The target was the RNA-binding protein Hfq: MAKGQSLQDPFLNALRRERIPVSIYLVNGIKLQGQIESFDQFVILLKNTVNQMVYKHAISTVVPARPVSHHSGDRPASDRPAEKSEE

The starting nanobody, numbered sequentially along its chain, was: QVQLVESGGGLVQAGGSLRLSCTASGRPFSPDETAWFRQAPGKERDRVSAIDLNDGDTWYHDSVKGRFTISRDNAKNTVYLQMNSLKPEDTAVYYCAALLEIDLGGYIFRFYWGQGTQVTVSS

Every structure and outcome here comes from computational prediction, not from an assay.

The first step, Y107F in the binder's CDR3, was predicted to be neutral. The tyrosine had rested against Hfq H57 and A58 while its backbone hydrogen-bonded to that of Hfq Y55. Phenylalanine kept the backbone bond and A58, and exchanged H57 for N28, so the hydroxyl appeared dispensable. The starting design remained the template, the best design so far and the basis for the next edit.

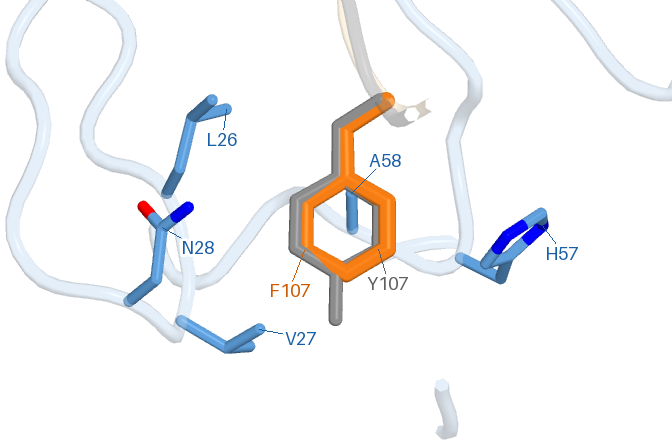
Y107F near Hfq N28, H57 and A58, with the old side chain in gray, the new one in orange and target residues in blue. The close-ups each come from a single predicted structure, whose polar contacts are dashed; some don't hold up in repeat predictions, and the text doesn't count them.

I108V+F111I, also in CDR3, was predicted to be strongly beneficial and became the template. I108 had reached across Hfq L26, I30, L32 and Q52, whereas the shorter valine met L32, Q52 and V54. I111 retained the phenylalanine's contacts with Hfq L45, N51, Q52 and M53, including the backbone hydrogen bond to N51. Compact, beta-branched side chains favor an extended backbone and may have seated the loop better along the target's strand, though neither edit could be credited alone.

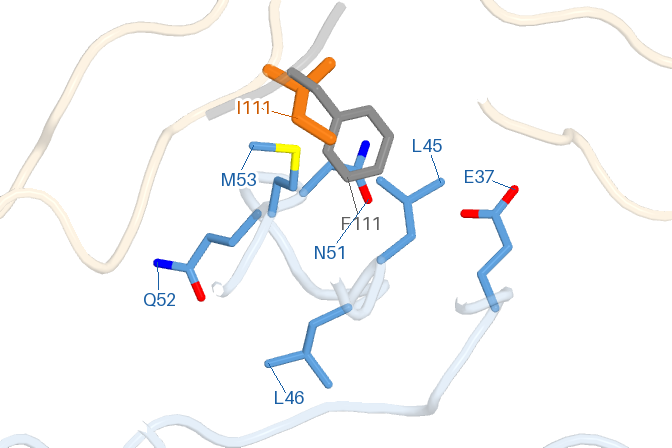
F111I beside Hfq L45, N51, Q52 and M53.

G105E was predicted to be beneficial and was carried forward. The glycine had made no lasting contact with the target, while glutamate hydrogen-bonded to N28 in an Hfq loop. A carboxylate is a good acceptor for an asparagine amide, and this added bond was the likely source of the gain.

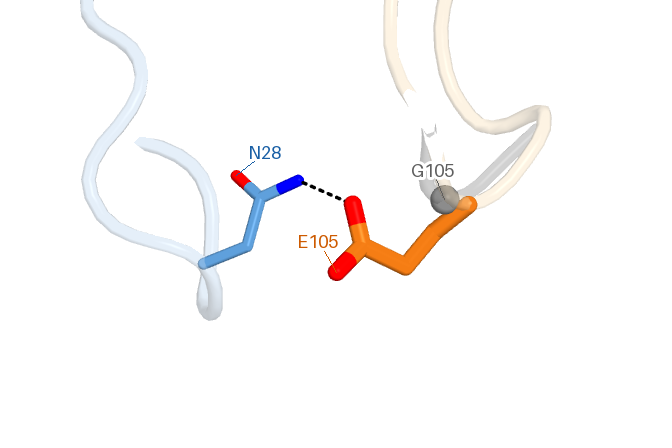
G105E and Hfq N28.

For L99F+R110L the prediction was deleterious, and the template stood. F99 still lay against Hfq M53 and L110 against Hfq V50, but binder I102 lost Hfq Q52 and binder V108 lost Hfq V54. The edited positions thus kept their partners while other parts of CDR3 gave ground, perhaps because the loop had shifted.

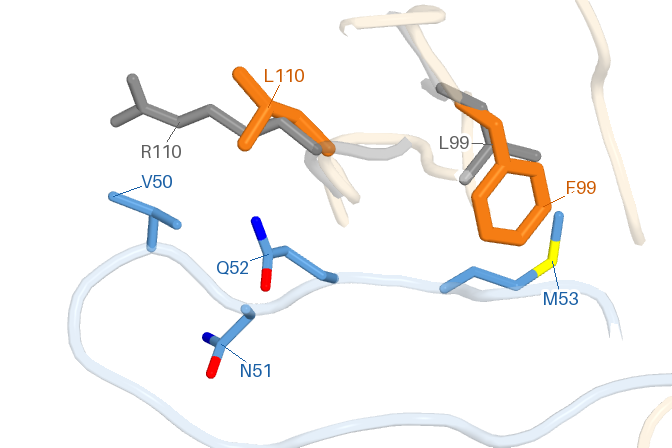
R110L and L99F with Hfq V50, N51, Q52 and M53.

D52R, in the binder's CDR2, came out neutral in the prediction and was not retained. Neither aspartate nor arginine engaged Hfq consistently, which probably explained why even a charge reversal made so little difference.

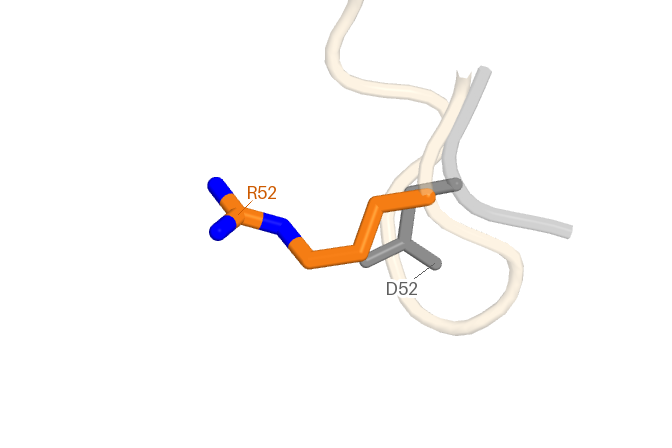
D52R in the binder, with no target residue near enough to be drawn.

Y107D+F109Q+I111G was predicted to be strongly deleterious, and the variant could not be placed on Hfq with confidence. In the template, these positions had bonded to the backbone of Hfq Y55, M53 and N51, respectively, pairing CDR3 with the target as in a beta sheet. Their side chains had also covered Hfq A58, Y55, M53 and neighboring residues. Replacing them with polar groups and a flexible glycine plausibly removed both the cover and the support for that pairing.

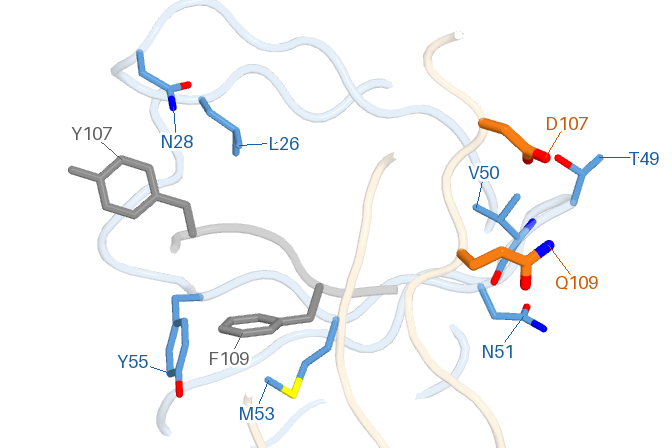
Y107D and F109Q, with the variant laid onto the template's pose near Hfq N28, M53 and Y55.

Y107R+V108I was likewise predicted to be strongly deleterious. Arginine preserved the backbone bond to Hfq Y55 and the contact with A58, but gave up V27 and N28. I108 returned to Hfq L26 and I30 at the expense of V54, and binder D103 lost its contact with I30. A flexible cation may have been a poor substitute for a flat ring, or the longer isoleucine may have displaced D103; this step could not separate the two.

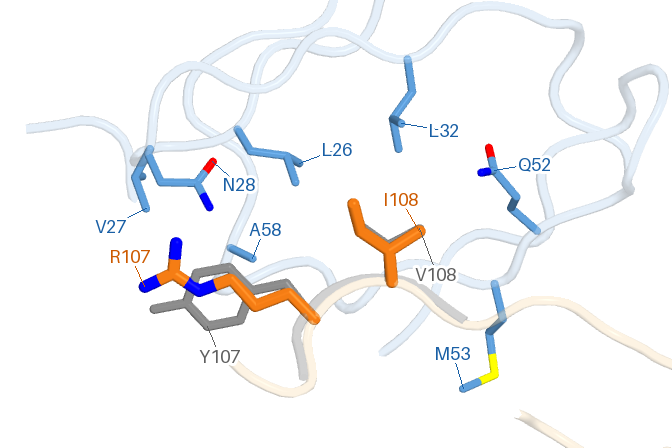
Y107R and V108I among Hfq L26, V27, N28, L32, Q52 and A58.

With D103L+R110N+I111W, the predicted effect was strongly deleterious, and no reliable binding arrangement emerged. In the template, D103 had touched Hfq I30, R110 had touched V50, and I111 had fitted against N51, Q52 and M53. Tryptophan may have been too bulky at the end of the paired strand, but without a trustworthy structure the other edits were equally open to suspicion.

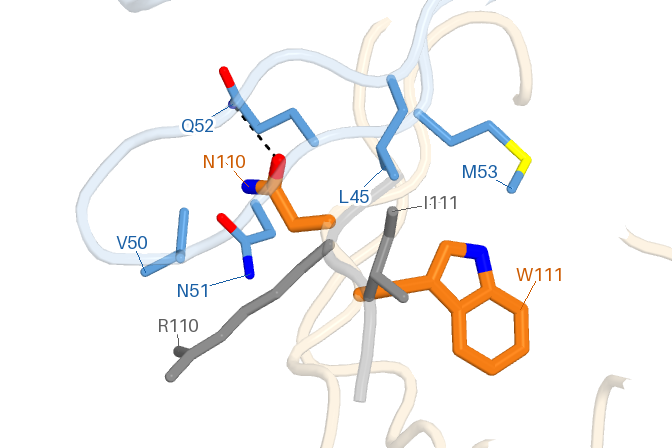
I111W and R110N near Hfq L45, V50, N51, Q52 and M53.

L99Y+Y107N also gave a strongly deleterious prediction and left the binder's position uncertain. L99 had contacted Hfq M53, and the Y107 ring had spanned V27, N28 and A58. A small amide would cover less of that surface, while tyrosine would bring bulk and a hydroxyl to the methionine contact. Either could have contributed.

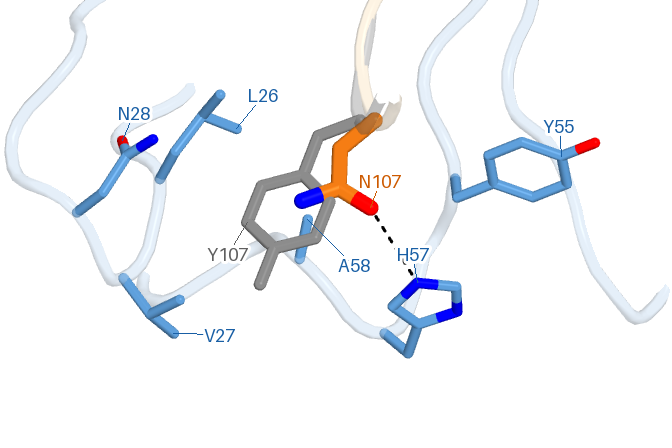
Y107N beside Hfq V27, N28, Y55, H57 and A58.

L100E+I102E+I111V was predicted to be beneficial, and all three edits entered the template. Position 100 had no persistent target contact before or after. At 102, a nonpolar contact with Hfq Q52 became a hydrogen bond, a natural match for the glutamine amide. V111 kept the backbone bond to Hfq N51 and the contacts with N51, Q52 and M53, although binder V108 lost V54. The new hydrogen bond was an attractive explanation, but it was not tested on its own.

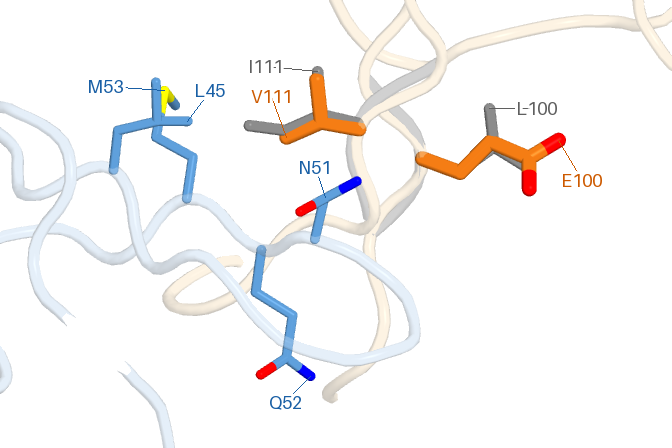
I111V and L100E with Hfq L45, N51, Q52 and M53.

L99F+G106E+Y107R was predicted to have a strongly deleterious effect. F99 maintained the contact with Hfq M53, but E106 found no stable partner where glycine had grazed Y55. R107 held only Hfq A58, losing both N28 and the backbone bond to Y55. Binder D103 also left I30, and E105 no longer bonded to N28, suggesting that this whole stretch of CDR3 had been disturbed.

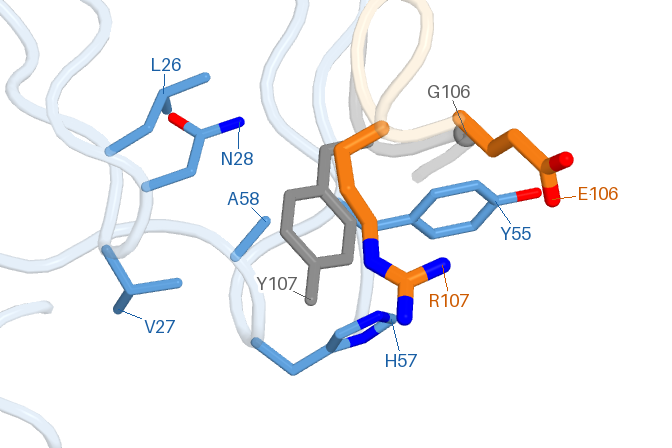
Y107R and G106E near Hfq N28, Y55, H57 and A58.

The prediction for D103T+V108I was deleterious. In the current template, D103 hydrogen-bonded to Hfq N28 and lay against I30; threonine lost the bond and only brushed I30. Isoleucine again extended to Hfq L26 and I30 while keeping L32 and Q52. Its broader nonpolar contact evidently did not make the pair worthwhile, and both steps that restored I108 had also weakened position 103's hold on I30.

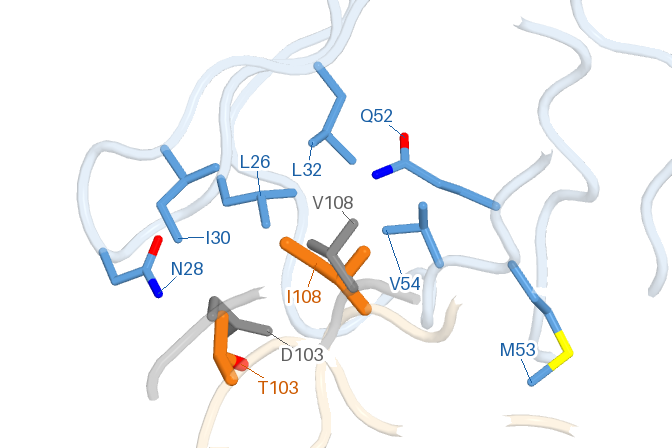
V108I and D103T among Hfq L26, N28, I30, L32 and Q52.

E102D+F109M+R110V was predicted to be strongly deleterious. D102 still hydrogen-bonded to Hfq Q52, and M109 kept the backbone bond to M53 and the side-chain contacts with M53 and Y55. V110, however, only skimmed Hfq V50 and N51, where arginine had rested on V50. Binder D103 lost N28 and I30, with binder L104 now meeting I30. The apparently conservative edits at 102 and 109 therefore came with a rearranged loop, whose cause could not be assigned to one edit.

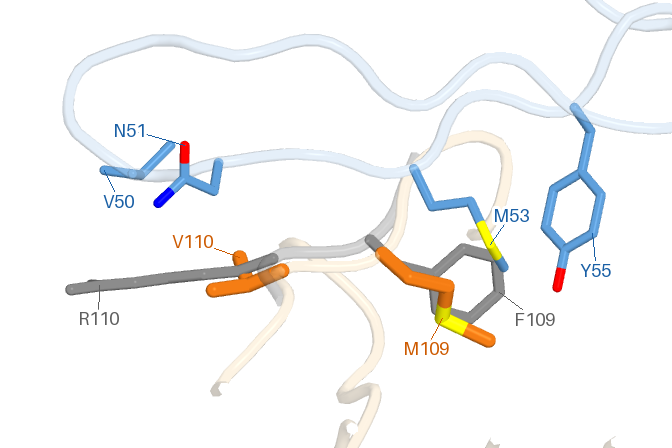
F109M and R110V against Hfq V50, N51, M53 and Y55.

On its own, Y107L was predicted to be deleterious. Leucine retained the backbone bond to Hfq Y55 and the contact with A58 but no longer reached N28. Phenylalanine had reached N28 and been tolerated in the starting design, so this position seemed to need the span of an aromatic ring, beyond simple hydrophobicity.

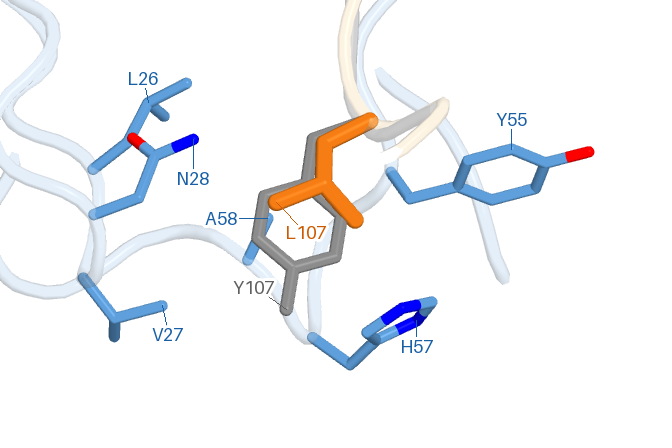
Y107L near Hfq N28, Y55, H57 and A58.

A strongly deleterious prediction followed for E105D+G106T+F109N. D105 still bonded to Hfq N28, and T106, like glycine, made only glancing contact with Y55. N109 preserved the backbone bond to Hfq M53 but lost the ring's contacts with M53 and Y55, and binder D103 released N28 and I30. Backbone pairing alone was apparently insufficient, although the edits at 105 and 106 may have shared the blame.

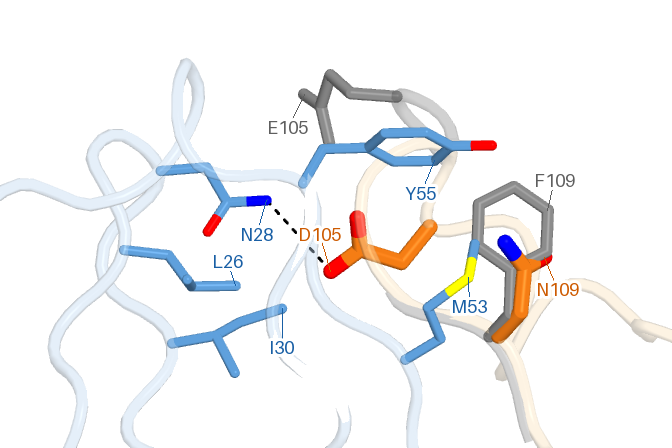
F109N and E105D with Hfq N28, I30, M53 and Y55.

E33I+Y107G+R110T was predicted to be deleterious. In CDR1, E33 had hydrogen-bonded to Hfq Y55, which the isoleucine side chain could not do. G107 kept its backbone bond to Y55 but lost N28 and A58, and T110 made only faint contact with V50 and N51. Binder V108 regained Hfq V54, while D103 lost N28 and I30, and F109 lost its side-chain contact with M53. The contacts did not explain why such widespread losses cost less than Y107R+V108I had.

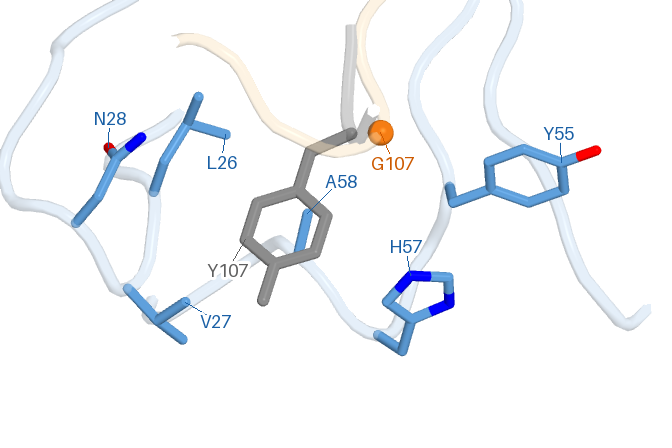
Y107G beside Hfq N28, Y55, H57 and A58.

L99F+F109W+R110A was predicted to be strongly deleterious and yielded no dependable model of the complex. Binder L99 and F109 had both leaned on Hfq M53, so enlarging them together may have crowded that methionine. Alanine at 110 also removed most of the side chain that had met Hfq V50.

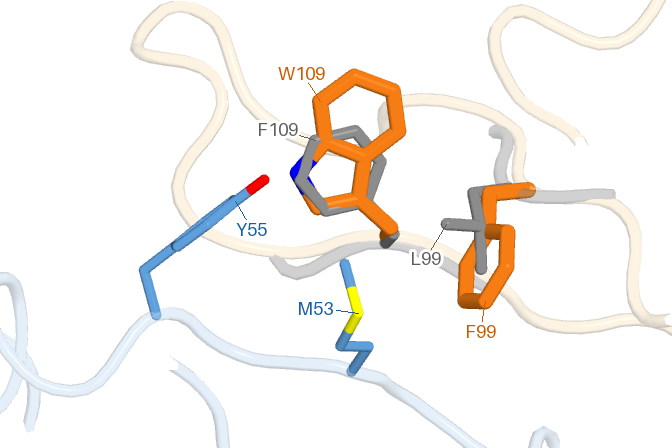
F109W and L99F around Hfq M53 and Y55.

The single edit G106I was predicted to be strongly deleterious, even though glycine had scarcely contacted Hfq Y55. Isoleucine made no sustained target contact, and its effects appeared in its neighbors. Binder D103 lost N28 and I30, Y107 moved from N28 toward Y55 and H57, and V108 gained V54. Glycine can adopt backbone angles that other residues resist, and it probably permitted the turn that presented CDR3 to Hfq N28.

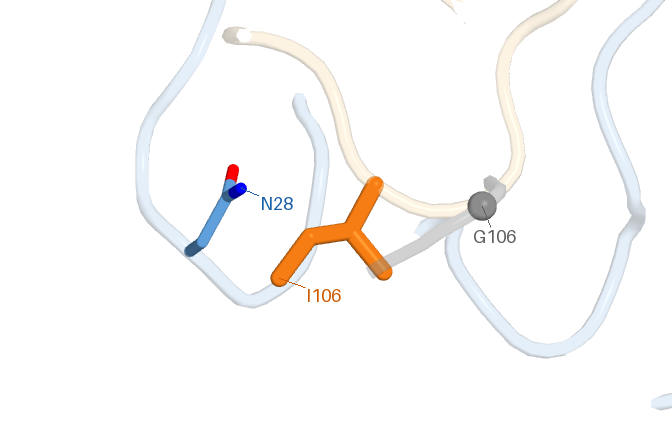
G106I near Hfq N28.

For E105D+G106D+F109Y, the predicted outcome was again strongly deleterious. Y109 reproduced the phenylalanine's interactions with Hfq M53 and Y55, but D105 touched I30 instead of bonding to N28, and D106 had no regular partner. Binder D103, Y107 and V108 changed contacts just as they had with G106I. That resemblance pointed to the loss of glycine, without clearing the other edits.

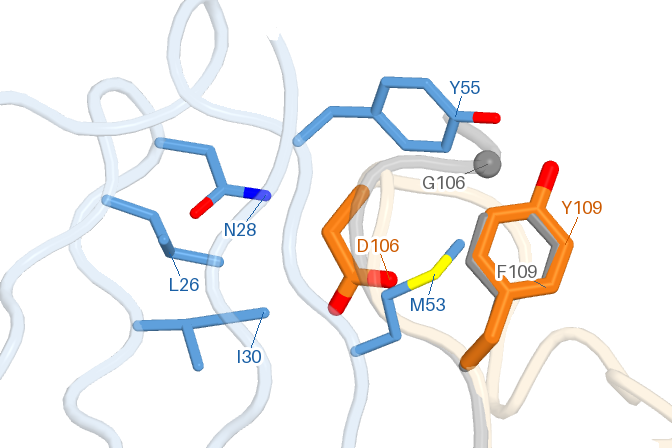
F109Y and G106D with Hfq N28, I30, M53 and Y55.

The best design overall was the template established by L100E+I102E+I111V. Relative to the start it carried L100E+I102E+G105E+I108V+F111V, and it was predicted to bind far better, with a confidently modelled interface.

Its sequence was: QVQLVESGGGLVQAGGSLRLSCTASGRPFSPDETAWFRQAPGKERDRVSAIDLNDGDTWYHDSVKGRFTISRDNAKNTVYLQMNSLKPEDTAVYYCAALEEEDLEGYVFRVYWGQGTQVTVSS

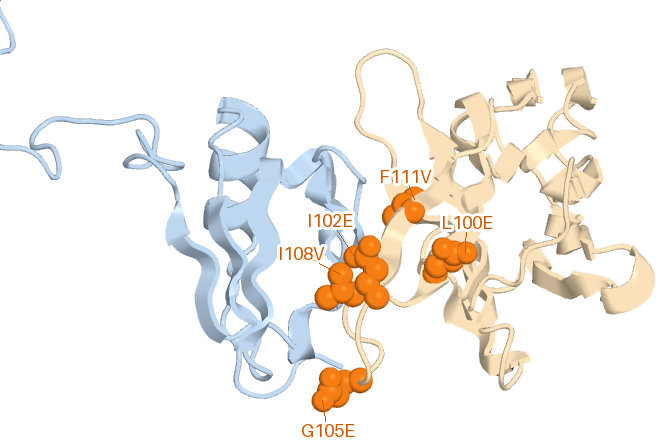
The final complex, with Hfq in pale blue, the binder in pale orange and side chains that differ from the start as orange spheres.

Taken together, the predictions favored a CDR3 that paired with the edge of the Hfq sheet, with binder positions 107, 109 and 111 bonding to the backbone of Hfq Y55, M53 and N51. They favored an aromatic ring at 107 to span Hfq N28 and A58, phenylalanine at 109 over M53 and Y55, and compact branched residues at 108 and 111, with valine at both in the best design. Binder L99 against Hfq M53 and R110 against V50 were best left alone, although their replacements were only tried alongside other edits.

Around that core, the predictions favored acidic hydrogen-bond acceptors for the target's amides: binder E102 for Hfq Q52, and D103 and E105 for Hfq N28, with G106 apparently needed to shape the loop. Binder E33 added a bond to Hfq Y55. Further contacts were present at both start and finish but never edited: binder E44 and R47 formed salt bridges with Hfq R16 and D40, binder R45 bonded to Hfq S38, and binder W59 and W113 lay against Hfq F42 and L45.

The predictions argued most directly against replacing G106 or giving up the ring at 107. In combined edits, they also disfavored larger rings at 99, a small polar residue at 109, and tryptophan at 109 or 111. Extra nonpolar contact elsewhere did not rescue variants that lost D103's hold on Hfq N28 and I30.